The target is a bacterial carboxymethylenebutenolidase. The site is a helix with exposed hydrophobic and charged side chains, flanked by loops rich in basic residues. The binder is a 63-residue minibinder that lays its strands across this helix.

Target sequence: MGDMIRMTMSDGAEIAVYHAKPEGERRGGVVLVQEIFGVTDHIREMADDYASEGYEVLSPALFDREHPGFEAGYSGPDFERAVELARTLHPFDLSLKDTQTCIDALRAKGPVFVVGYCYGGSIAWAAATKLDGVAAASAYYGSMVPAIAEEAAPRVPVIAHFGRYDRGIPMEGVEAVVAKQFPLAEVHIYEAGHGFNSDRRKDYHEPSAELARDRTLTLFRENGG

Starting design: MDPNKLIAFVVEADDGTAYAVLRKGKEAVFLKLDTLEEAIAEFDRLAKEDPEIKPVLKPGGGI

Predicted starting complex, target first:
Amino acid sequence: MGDMIRMTMSDGAEIAVYHAKPEGERRGGVVLVQEIFGVTDHIREMADDYASEGYEVLSPALFDREHPGFEAGYSGPDFERAVELARTLHPFDLSLKDTQTCIDALRAKGPVFVVGYCYGGSIAWAAATKLDGVAAASAYYGSMVPAIAEEAAPRVPVIAHFGRYDRGIPMEGVEAVVAKQFPLAEVHIYEAGHGFNSDRRKDYHEPSAELARDRTLTLFRENGG
Amino acid sequence: MDPNKLIAFVVEADDGTAYAVLRKGKEAVFLKLDTLEEAIAEFDRLAKEDPEIKPVLKPGGGI
């Protein structure tokens, strides 16, 4: 069980951050990055899951400047607001800076990993290419990953998880990432749709979720976790 | 990002409804459609009329 704390970001804004303490001996830090829907019950559950594996977790509420305490459902007006926040109001680069602040808060005590889902998957991949202090990253179904990969190679180990039937991420883009043959990237394509890791979503696929989690934890253990 | 540039994209919610979205700067208009296919068709129509309109993105999977 974690708690919402307040953290001051690089631009001086104070935002809420979910903080889950590690169970047992600390393996490292994890920055766990939200979907467009906020730091929801699903995201807090994912943070608690990494904490149960021995990681100290920070999950920043990335949209707090625009909409304090935003949490949304997956359709209707909540969905419209989430899209507006993610695609129109909140800059992607500011999310990267908030992720860097969370990394810096964790890095004095050991290696730091980044994991993210959907929007957060794009952030996790970007963190592996652009941020400092990342030991490894895991990127779930990040729609920006192909575009980011065209511009820069990962500088640290990163694993990316994509669904073959993901209607928002064309397989041509995923195949282009694979074709880059980045020495630090692993790309896996699952027989699943978008959001396959979330049992709150219509496309949840338990076998793929379990395999992606196992692969993520393996990568982190291989890189100091 | 050019605040005067019109950008259009498509997103899909979990209940199956979809939106063709027109964005200029920090303002957005959501055109609600019954299905992703209809939203893509609307996006394709808009793209023929203005070649600067961006390609389709999936809701919840896209940023």

All structures and outcomes here are model predictions rather than experimental results. Each step is compared with the reference, the best design up to that point. Mutations are always in the binder; residues numbered above 63 belong to the target, and lower-numbered target residues are marked as such.

## Step 1: Val11 to Asp

Val11, on the first strand, rests against target Phe79 and Val83. With Asp, predicted affinity is about level, and the starting design remains the reference. Asp keeps both contacts and forms a salt bridge with Arg87, but the binder shifts and Tyr19 loses its hydrogen bond to Glu80. Gains and losses may cancel.

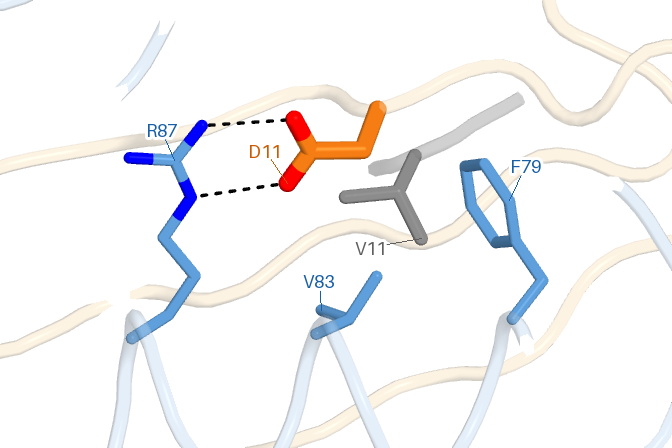
Val11 (gray) to Asp (orange), with target Phe79, Val83 and Arg87 in blue. Each close-up shows one of several predicted models, with close polar atoms joined by dashes; the description keeps to bonds found in a majority of the models.

## Step 2: Phe30 to Lys

Phe30, on the third strand, covers Glu80, Val83 and Glu84 of the target helix. The variant is predicted to bind worse. Lys only grazes these residues and the binder moves, suggesting that a positive charge near the glutamates cannot replace the ring's packing.

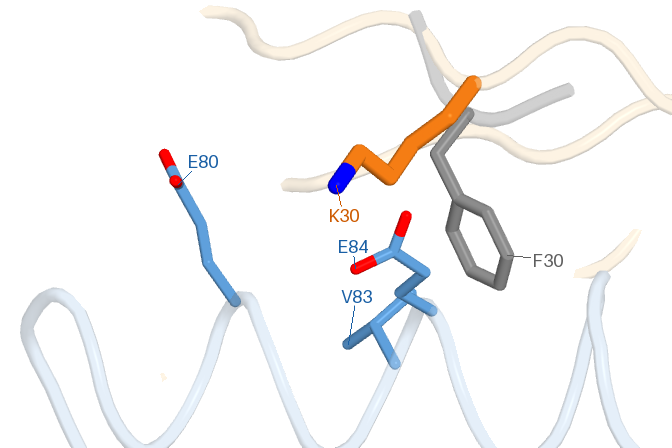
Phe30 to Lys beside target Glu80, Val83 and Glu84, with the old binder overlaid on the new pose.

## Step 3: Pro59 to Val

Pro59, in the C-terminal loop, has no lasting contact with the target. Predicted affinity increases, and Val59 enters the reference. Val brushes Arg167 and Gly168, while Ile63 leaves Arg87. Such light contact explains little; removing proline may let the loop settle more favorably.

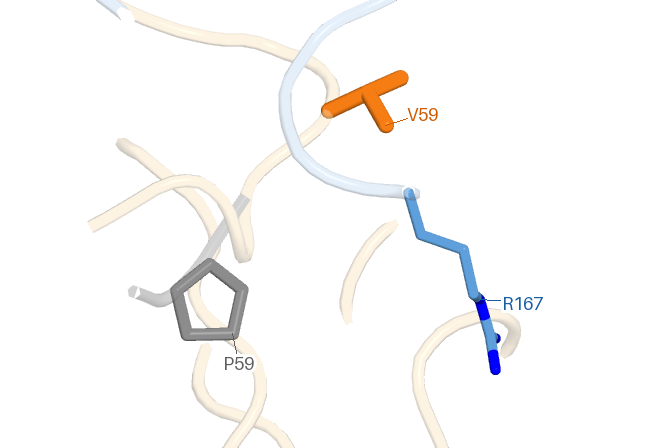
Pro59 to Val, with target Arg167.

## Step 4: Gly62 to Tyr

In the same loop, the Gly62 backbone hydrogen-bonds to Ser143. Predicted affinity decreases with Tyr. The bond is gone and the new residue only skims Arg87 and Ser143, so this spot may need glycine's small size or flexibility.

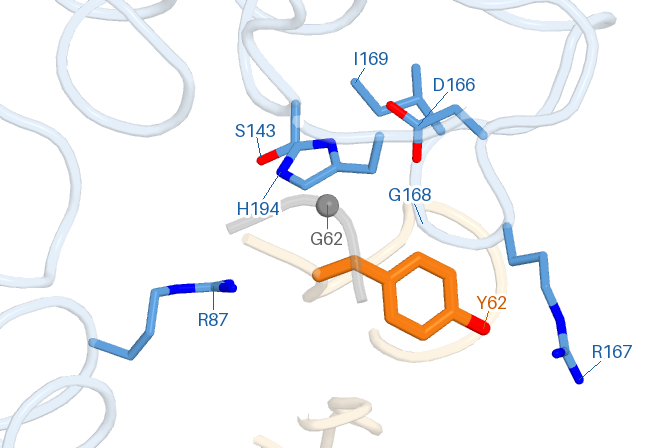
Gly62 to Tyr, with target residues including Arg87, Ser143 and Arg167.

## Step 5: Asp14 to Trp and Gly62 to Ile

Loop residue Asp14 pairs backbones with Tyr74, forms a salt bridge with Arg201 and hydrogen-bonds to the Lys202 backbone. Gly62 bonds to Ser143. The double mutant is predicted to bind far worse. Trp keeps the Tyr74 pairing and lies against Arg201 and target Phe37, but lacks the salt bridge and the Lys202 bond. Ile62 trades its hydrogen bond for contact with target Ile36. Lost polar interactions are a likely cause, though the two mutations' effects cannot be separated.

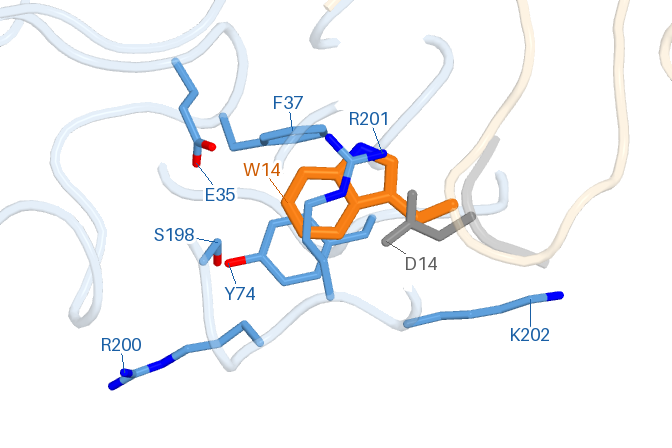
Asp14 to Trp, with target residues including Phe37, Tyr74, Arg201 and Lys202.

## Step 6: Leu36 to Tyr

Leu36, on the binder's helix, leans on Arg167. Predicted affinity hardly changes, so Leu stays. Tyr makes the same contact, and either side chain apparently offers the arginine enough nonpolar surface.

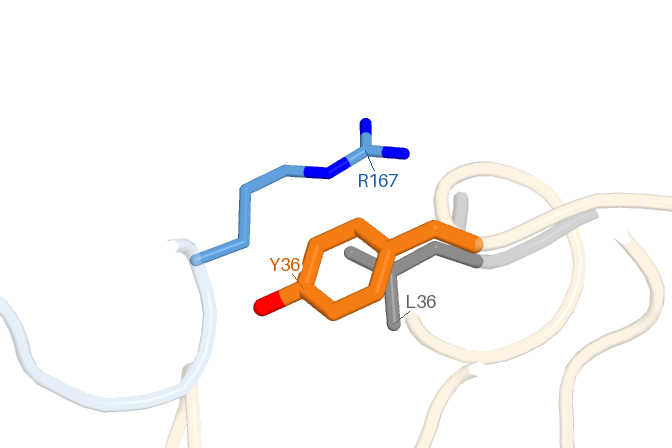
Leu36 to Tyr, with target Arg167.

## Step 7: Asp14 to Tyr

Asp14, which ties its loop to Tyr74, Arg201 and Lys202, now changes alone. Predicted affinity decreases sharply. The modelled pose is too uncertain for contacts to be read, but the result fits a need for a small, acidic side chain beside this basic loop.

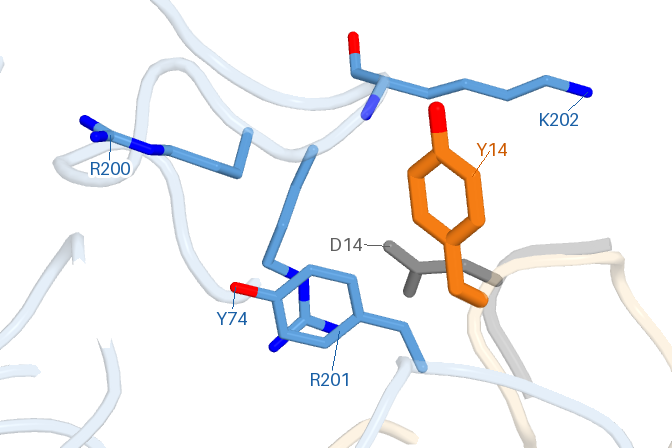
Asp14 to Tyr, with target Tyr74, Arg200, Arg201 and Lys202.

## Step 8: Phe30 to Asn

The Phe30 ring spans Glu80, Val83 and Glu84. With Asn, the design is predicted to bind much worse. Asn hydrogen-bonds to Thr88 instead, and the binder shifts, taking Phe9 off Val83 and Lys26 off Leu89. As with Lys, losing the ring seems to unseat the sheet.

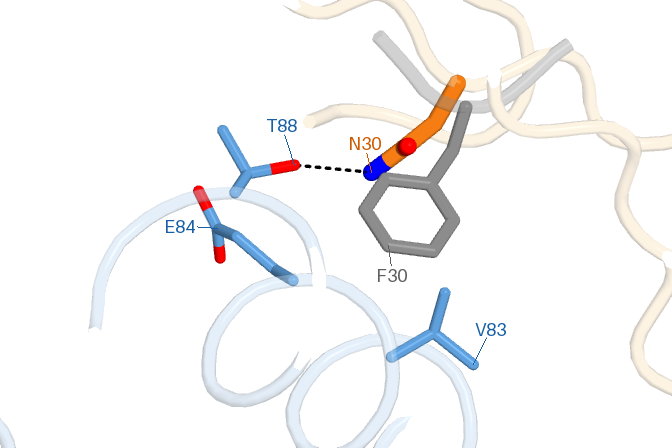
Phe30 to Asn near target Val83, Glu84 and Thr88, with the old binder overlaid on the new pose.

## Step 9: Ile7 to Tyr and Asp50 to Asn

Neither Ile7, on the first strand, nor Asp50, in a loop, touches the target consistently. Together the mutations increase predicted affinity, and both join the reference. The new residues make no persistent contact either, so the interface does not explain the gain, and neither can be credited alone.

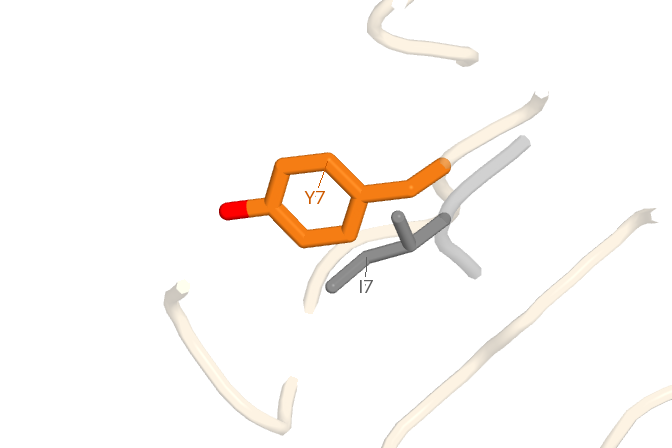
Ile7 to Tyr, with no target residue near enough to be drawn.

## Step 10: Arg23 to Glu

Arg23, on the second strand, sits against Thr88. The variant is predicted to bind far better and becomes the reference. Glu lies along Arg87, forms a salt bridge with it and hydrogen-bonds to Thr88. The C-terminal loop also gains contacts: Val56 with Arg87, Leu57 with Pro170 and Ile63 with Ala86. Reversing the charge probably turns repulsion from Arg87 into attraction.

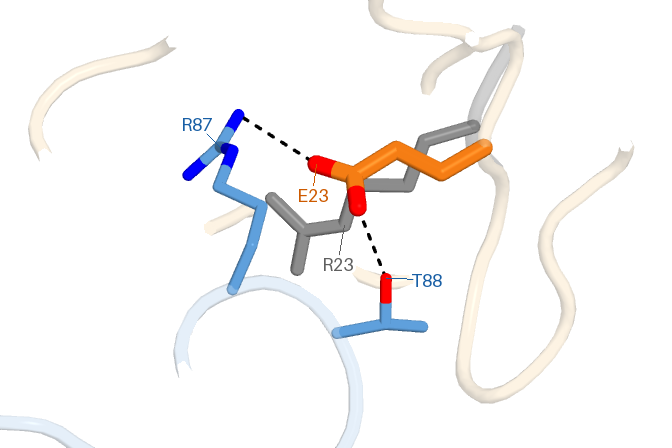
Arg23 to Glu, with target Arg87 and Thr88.

## Step 11: Glu27 to Thr

Glu27, on the third strand, only just reaches Thr88. Predicted affinity decreases. Thr is equally peripheral, but Leu57 leaves Pro170 and Gly62 loses its bond to Ser143. The cost may be indirect, since the local contact does not account for it.

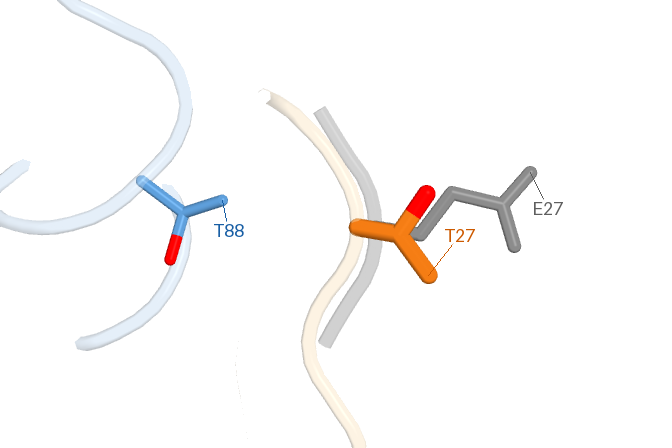
Glu27 to Thr, with target Thr88.

## Step 12: Phe30 to Tyr

This mutation adds a hydroxyl to the ring lying on Glu80, Val83 and Glu84. A large decrease in predicted affinity follows. Tyr keeps Val83 and Glu84 and bonds to the Glu84 backbone, but loses Glu80, while Glu23, Leu57 and Ile63 also lose packing. Accommodating the hydroxyl may disturb a close fit.

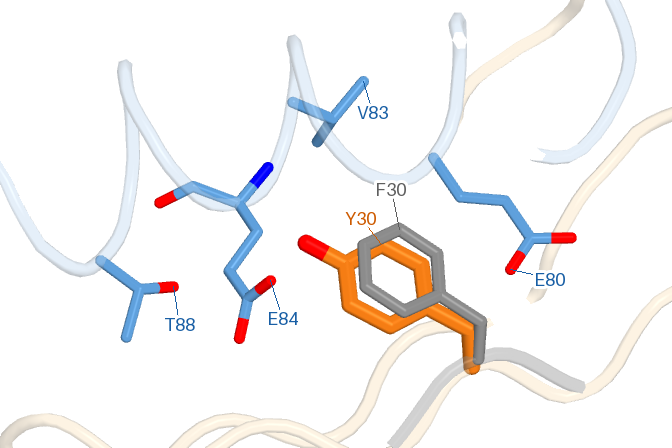
Phe30 to Tyr, with target Glu80, Val83, Glu84 and Thr88.

## Step 13: Leu36 to Gln

Leu36 presents a nonpolar surface to Arg167. The Gln variant is predicted to bind much worse. Gln stays against Arg167 and even hydrogen-bonds to it, yet Val59 loses Arg167, Leu57 loses Pro170 and Gly62 loses Ser143. The new bonds probably do not repay the loosening of the C-terminal loop.

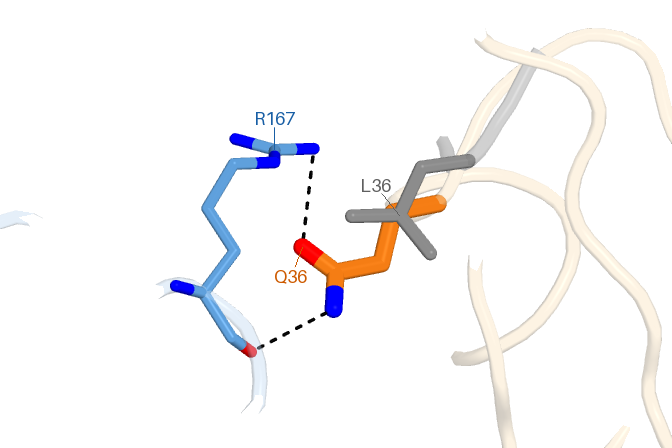
Leu36 to Gln, with target Arg167.

## Step 14: Glu12 to Asp

From the first strand, Glu12 forms a salt bridge with Arg167. Shortening it decreases predicted affinity. The bridge survives, but Val11 comes off Val83, Val59 off Gly168 and Ile63 off Ala86. The shorter acid may hold its partner at the expense of packing elsewhere.

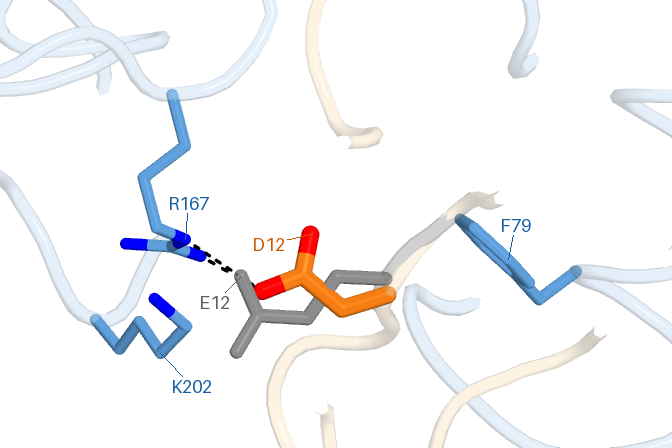
Glu12 to Asp, with target Phe79, Arg167 and Lys202.

## Step 15: Tyr7 to Gln

In the current reference, Tyr7 makes glancing contact with Arg87. The variant is predicted to bind about equally well, and Tyr is retained. Gln7 and the Gly61 backbone hydrogen-bond to Arg87, while Val56 moves from Arg87 to Met144, apparently an even exchange.

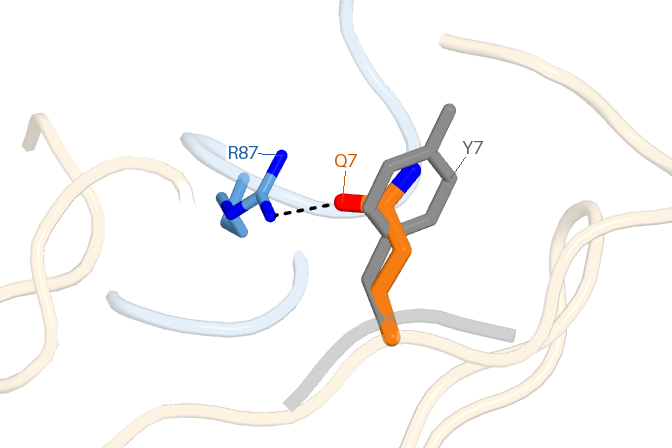
Tyr7 to Gln, with target Arg87.

## Step 16: Gly62 to Tyr

Gly62 still bonds to Ser143 through its backbone, in a reference that now carries Tyr7, Glu23 and Asn50. With Tyr62, the design is predicted to bind worse. The ring reaches target Ile36, but the Ser143 bond disappears, Ile63 leaves target Ile36, and Val56 and Leu57 lose contacts too. Bulk here seems to displace the loop.

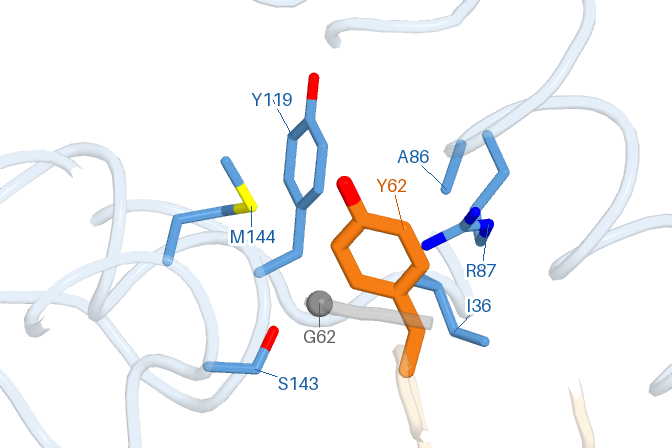
Gly62 to Tyr near target Ile36, Arg87, Tyr119 and Ser143, with the old binder overlaid on the new pose.

## Step 17: Met1 to Glu

Met1 lies at the fringe of the site, lightly touching Arg87 and Thr88. Predicted affinity is essentially unchanged, and Met stays. Glu merely brushes Arg87, and Ile63 loses a backbone bond to Ser143. The terminus is probably too loosely engaged for its charge to matter.

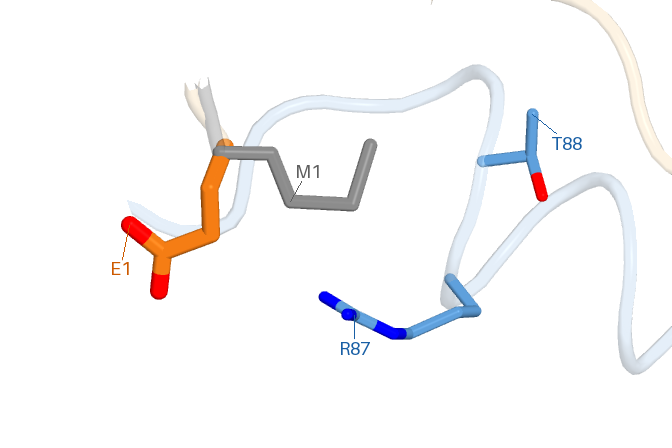
Met1 to Glu, with target Arg87 and Thr88.

## Final design and what the predictions favor

The best design overall is that of step 10, carrying Ile7 to Tyr, Arg23 to Glu, Asp50 to Asn and Pro59 to Val. It is predicted to bind far better than the start, with a confidently modelled interface.

Final sequence: MDPNKLYAFVVEADDGTAYAVLEKGKEAVFLKLDTLEEAIAEFDRLAKENPEIKPVLKVGGGI

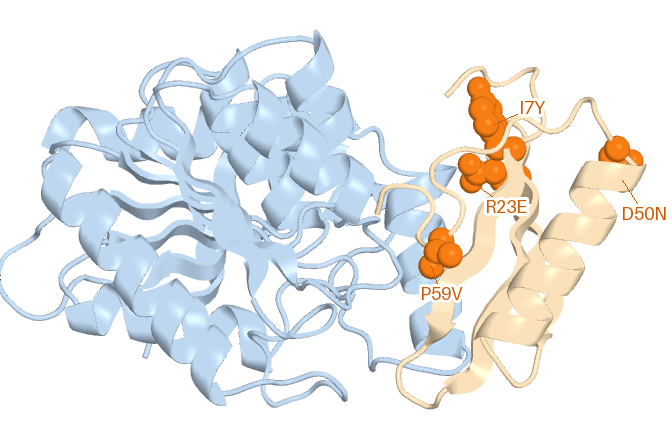
The final complex, with the target pale blue, the binder pale orange and side chains that differ from the start as orange spheres.

The predictions favor a hydrophobic sheet face over target Phe79 and Val83, supplied by Phe9, Val11, Tyr19 and Phe30. Position 30 prefers Phe to Lys, Asn and even Tyr, whereas position 11 tolerates Asp. Around this patch, acidic side chains suit the target's arginines: Glu23 for Arg87, Asp14 for Arg201, and Glu12, in preference to the shorter Asp, for Arg167. Leu or Tyr at position 36 provides a surface for Arg167.

In the C-terminal loop, the favored residues are Val59 and Gly62, with the loop lying close to Ser143 and Pro170. The changes to avoid are aromatics at position 14, a positive charge at 23, Thr at 27, polar groups at 30, Gln at 36 and bulk at 62. An added hydrogen bond brings no predicted benefit in these variants when existing packing is lost along with it and not replaced.